The target was a ribonuclease PIN domain-containing protein from a Euryarchaeota archaeon.

Target sequence: MAQKAERVLDAGALLNSNFFLFERALIPPSVADEVKSRSEILVALIESGSVRIKSPSEKTVGKVRAVATEMGETGALSEADIDALALALEEKAVLITDDFHVQNVAEALGVEYQHVTERIREKRHWKRRCVNCGKTYPQRYRGVRCPICGGRIVYSSN

Starting minibinder sequence: NEMDVLVDMIDILEEMIDILFKIIKMLVQIYEELKREEKKSKGDKKIIKILKMMEKMTLRALKMVLKMQVNLLDMLDKVEEKMEEAVKEDAQ

Nothing was measured in the laboratory: all structures and outcomes were computed predictions.

The first variant carried the binder mutations L66R/L73F. Leu66 had rested on target Ala44, Leu45 and Ser48, and Leu73 on target Arg24. The pair was predicted to diminish binding, so the starting design remained the running best. Arg66 hydrogen-bonded to target Ser50 and the backbone of Phe20, Phe22 and Glu23, while Phe73 added target Glu23 and Arg121. Partly burying a charge may have cost more than these contacts returned.

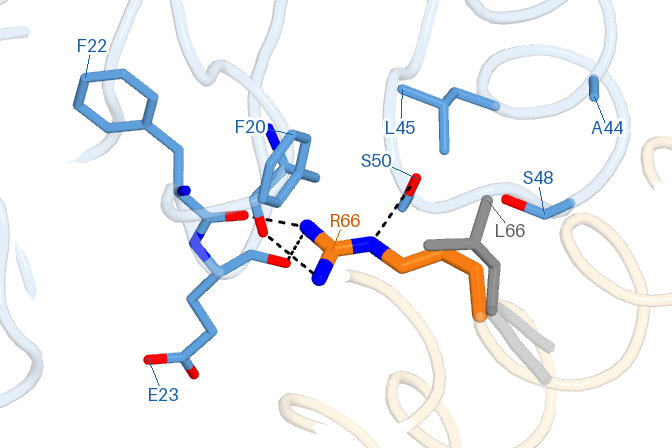
L66R, with the old side chain gray, the new one orange and target residues, including Ala44, Leu45 and Ser50, blue. Dashes in these pictures mark polar contacts in a single prediction; the text goes by what most predictions agree on, which may be fewer bonds.

In M3Q/K63V/A91L, Met3 had touched target Tyr155, Lys63 had met target Ala44 and salt-bridged Glu47, and Ala91 had lacked a lasting partner. This variant was predicted to bind more tightly and became the running best. Gln3 kept target Tyr155, Val63 lay against target Ala44, Glu47 and Ser48, and Leu91 reached target Val154. Added nonpolar packing plausibly outweighed lost polar contacts, although no mutation was tested alone.

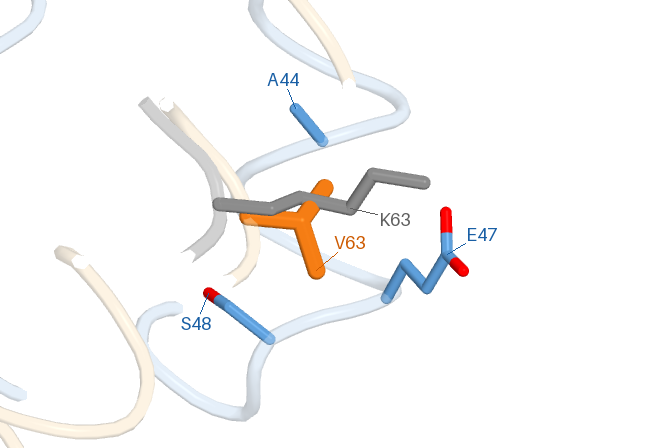
K63V beside target Ala44, Glu47 and Ser48.

D11N/E14H/L59N replaced Asp11, which grazed target Gln139; Glu14, which paired with target Arg121 and touched Lys123; and Leu59, which leaned on target Glu40. Together they were predicted to destabilize the complex. Asn11 hydrogen-bonded to target Gln139, but His14 lost the salt bridge and Asn59 made little contact, probably an unfavorable trade.

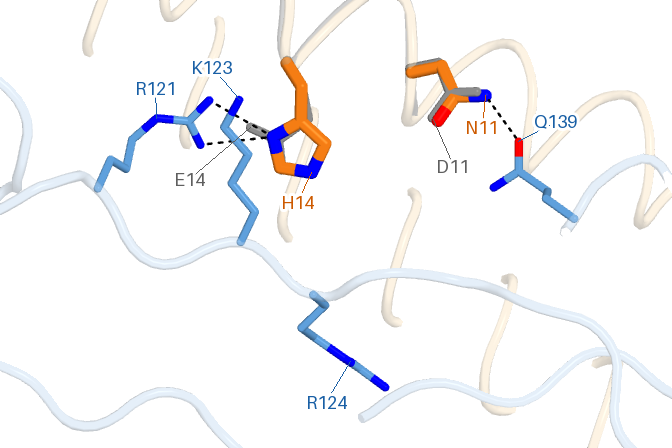
E14H and D11N with target Arg121, Lys123, Arg124 and Gln139.

F21E/M68G changed Phe21, which lay against target Phe20, and Met68, which had no consistent target partner. The variant was predicted to bind far more weakly. It could not be placed reliably, leaving its contacts unknown. A charge replacing an aromatic ring, a helix-loosening glycine, or both could have been responsible.

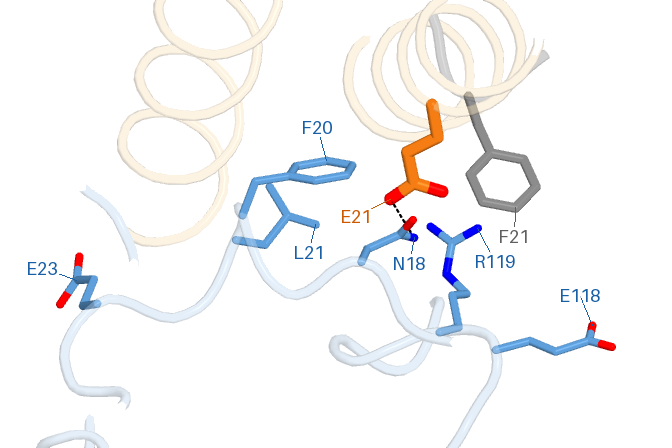
F21E near target Phe20, Leu21, Glu23 and Glu118.

Next came V7S/E84D. Val7 had contacted target Trp126, Gln139 and Tyr155, while Glu84 had salt-bridged target Arg124 and touched Trp126. Predicted to boost binding, both mutations joined the running best. Ser7 hydrogen-bonded to target Gln139, and Asp84 kept the salt bridge. Binder Asp8 and Asp11 regained bonds to target Arg142 and Gln139, respectively, suggesting that the smaller side chains let this polar surface fit more closely.

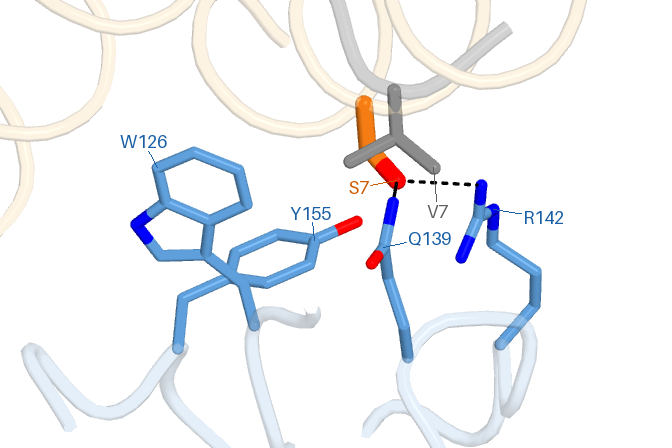
V7S among target Trp126, Gln139, Arg142 and Tyr155.

F21M/L59V altered Phe21, now against target Leu21, Glu23 and Arg119, and Leu59, still on target Glu40. This combination was predicted to diminish binding. Met21 found no stable partner, Val59 only brushed the target, and binder Asp18 and Lys25 lost their salt bridges to target Arg119 and Glu118. Reduced packing at either site may have contributed.

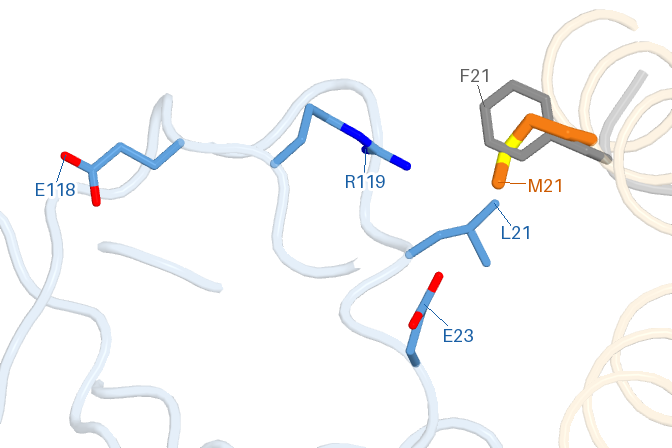
F21M with target Leu21, Glu23, Glu118 and Arg119.

S7V/Q69R exchanged Ser7, hydrogen-bonded to target Gln139, and Gln69, hydrogen-bonded to target Glu23. Predicted binding was essentially unchanged, and the running best stood. Val7 recovered target Trp126, and Arg69 bonded to the backbone of target Phe20. New contacts apparently balanced those lost.

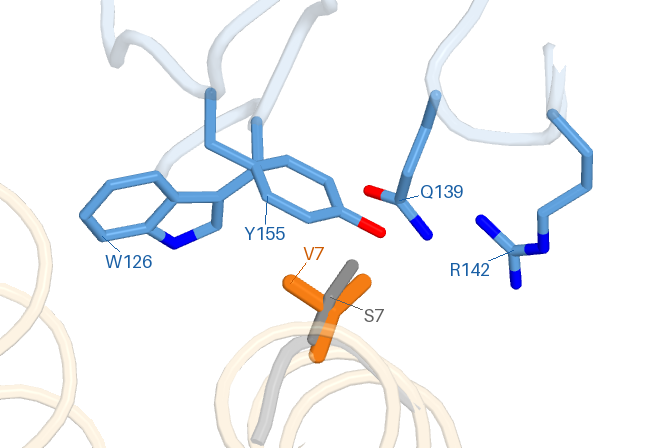
S7V beside target Trp126, Gln139 and Tyr155.

Before D11K/I24M, Asp11 had bonded to target Gln139 and Arg140, and Ile24 had touched target Leu21. The variant was predicted to bind more weakly. Lys11 scarcely reached target Gln139, and Met24 held no persistent contact. Reversing a charge beside an arginine and losing nonpolar packing were both plausible causes.

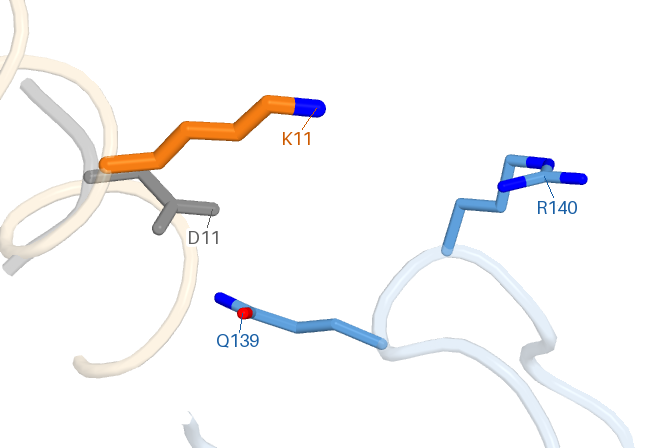
D11K near target Gln139 and Arg140.

S7V/F21Q again replaced the serine bonded to target Gln139, along with the ring resting on target Leu21, Glu23 and Arg119. Binding was predicted to stay about the same, and neither mutation was kept. Val7 contacted target Gln139 and Tyr155, and Gln21 found target Phe22. An aromatic ring at binder position 21 therefore seemed dispensable, at least alongside Val7.

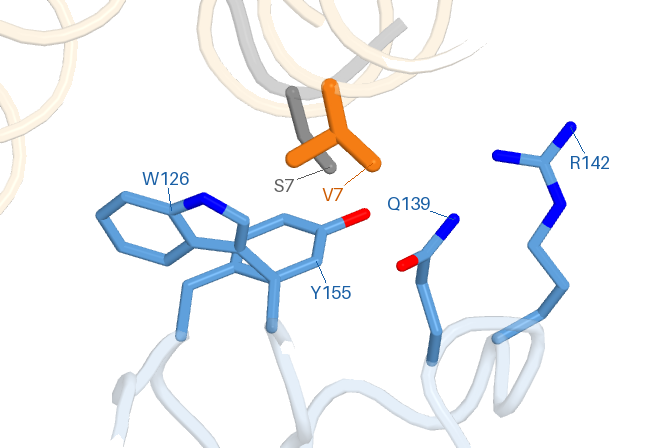
S7V with target Gln139, Arg142 and Tyr155.

In L73E/D84W, Leu73 had sat among target Glu23, Arg24 and Arg121, and Asp84 had paired with target Arg124. These mutations were predicted to destabilize the complex. Glu73 salt-bridged target Arg121 and Arg124 but approached the negative Glu23, while Trp84 touched target Met1, Trp126 and Ser157. Charge repulsion or loss of the aspartate may have outweighed the gains.

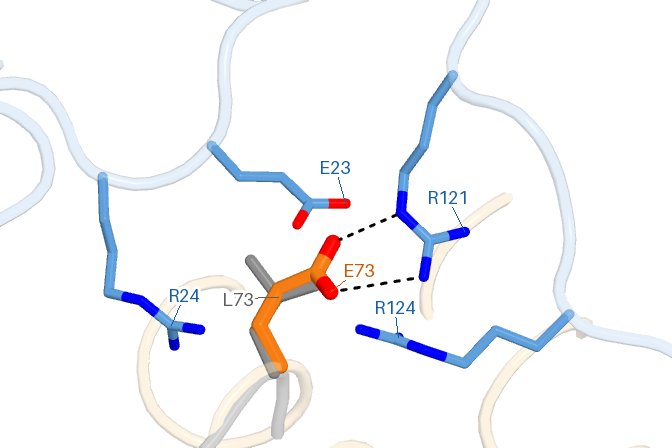
L73E among target Glu23, Arg24, Arg121 and Arg124.

K25E/V70L/E80K reversed the charges of Lys25 and Glu80, salt-bridged to target Glu118 and Lys4, respectively, and enlarged Val70, which touched target Ser50. The resulting design was predicted to bind more weakly. Leu70 additionally reached target Arg24 and Gly49, but both salt bridges disappeared, probably the greater effect.

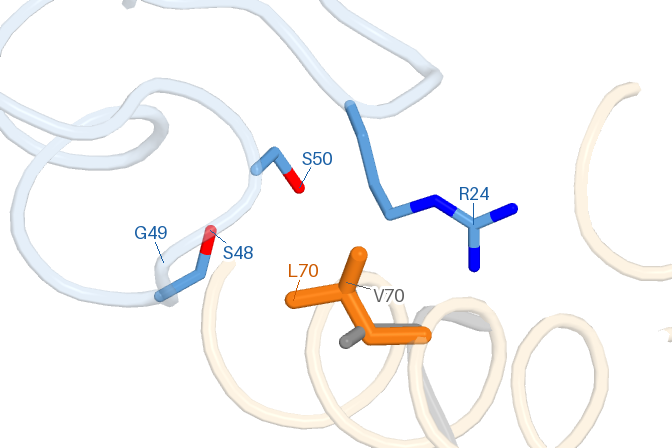
V70L beside target Arg24, Ser48, Gly49 and Ser50.

Q3E/L73Q/D84E changed Gln3, on target Tyr155; Leu73, on target Glu23, Arg24 and Arg121; and Asp84, paired with target Arg124. The set was predicted to diminish binding. Glu3 and Glu84 retained those partners, the latter adding target Trp126, whereas Gln73 kept only target Glu23. Leucine may have better suited the nonpolar stems of the target arginines.

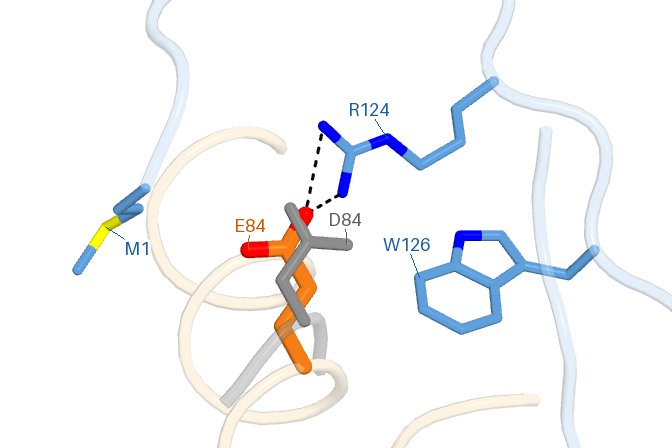
D84E with target Met1, Arg124 and Trp126.

For Q69Y/D90H, the original contacts were a hydrogen bond from Gln69 to target Glu23 and a salt bridge from Asp90 to target Arg152. The pair was predicted to destabilize the complex. Tyr69 preserved the hydrogen bond, but His90 had no regular partner, pointing tentatively to the missing salt bridge.

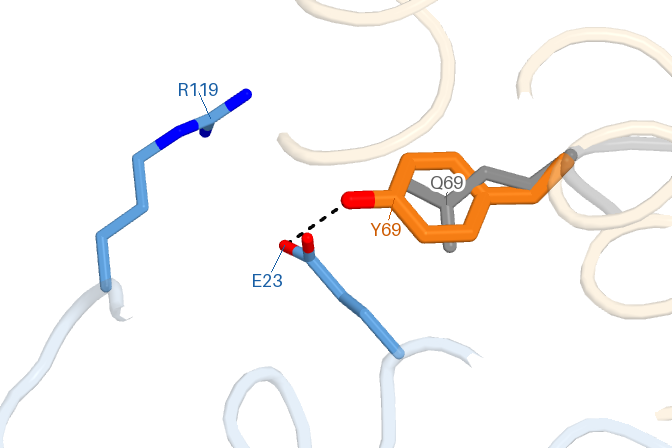
Q69Y near target Glu23 and Arg119.

K67P/D77E replaced Lys67, which lay on target Ser48, and Asp77, which paired with target Arg24. It was predicted to diminish binding sharply. Pro67 hardly met target Ser48, and Glu77 switched to target Lys4. Proline lacks the backbone hydrogen needed within a helix, so distortion of the binder's second helix was a likely contributor.

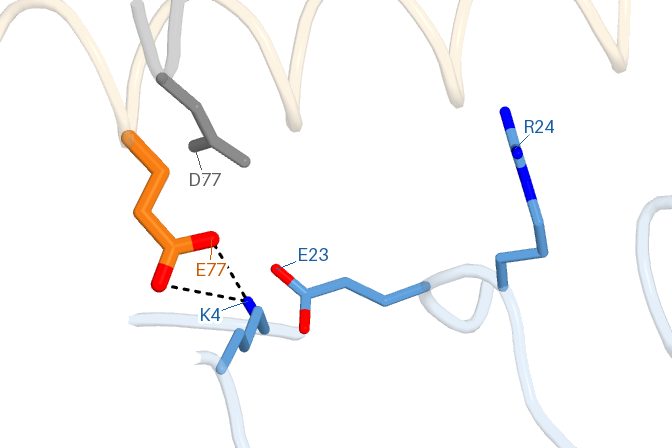
D77E beside target Lys4, Glu23 and Arg24.

In F21K/I24N/L91V, Phe21 had touched target Leu21, Glu23 and Arg119, Ile24 had shared target Leu21, and Leu91 no longer had a steady partner. This variant was predicted to bind much more weakly. No dependable arrangement of the complex emerged, so contacts could not explain the result; making two neighboring nonpolar residues polar may have disrupted their patch.

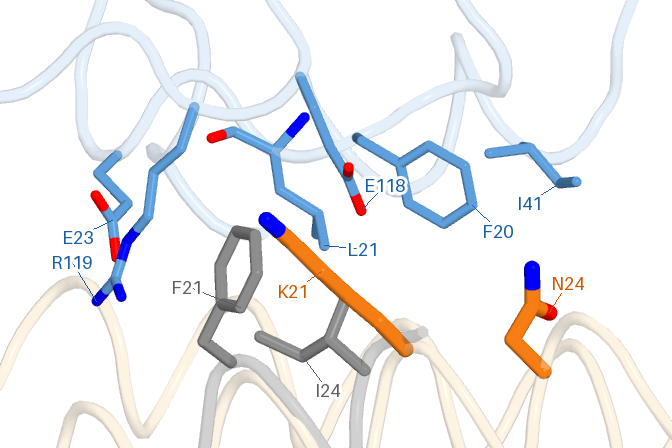
F21K and I24N, laid onto the earlier design's pose, near target Phe20, Leu21, Glu23 and Arg119.

The best design overall carried M3Q/V7S/K63V/E84D/A91L. It was predicted to bind far more tightly than the starting design, with a confidently modelled interface.

Final sequence: NEQDVLSDMIDILEEMIDILFKIIKMLVQIYEELKREEKKSKGDKKIIKILKMMEKMTLRALVMVLKMQVNLLDMLDKVEEKMDEAVKEDLQ

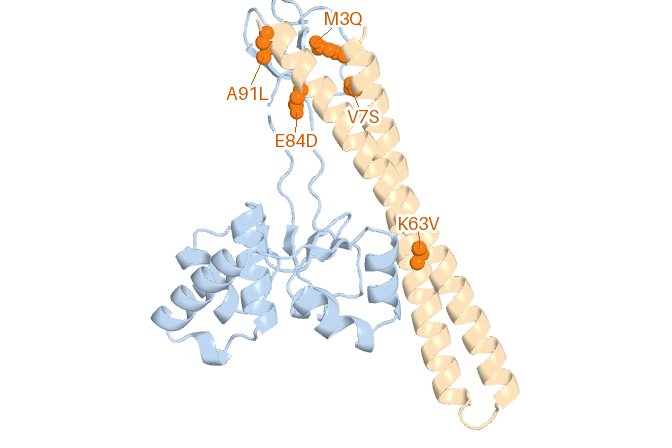
The final complex, with the target pale blue, the binder pale orange and side chains differing from the start as orange spheres.

The predictions favored nonpolar packing combined with acidic side chains facing the target's basic residues, although mutations always came in groups, leaving individual roles inferred. Aliphatic residues at binder positions 59, 62, 63 and 66 covered the target helix from Glu40 to Ser48. Binder Phe21 and Ile24 met target Leu21, and binder Leu73 fitted among target Glu23, Arg24 and Arg121. Acids at binder positions 11, 14, 77, 80, 84 and 90 paired with target Arg140, Arg121, Arg24, Lys4, Arg124 and Arg152, respectively, while binder Lys25 complemented target Glu118. Binder position 7 accepted serine or valine beside target Tyr155, and position 21 tolerated glutamine in one combination. The predictions disfavored variants that neutralized or reversed those paired charges, placed a charge at binder position 21 or 66, replaced binder Ile24, Leu59 or Leu73, or put proline or glycine within the second helix, and extra contacts alone did not ensure tighter predicted binding.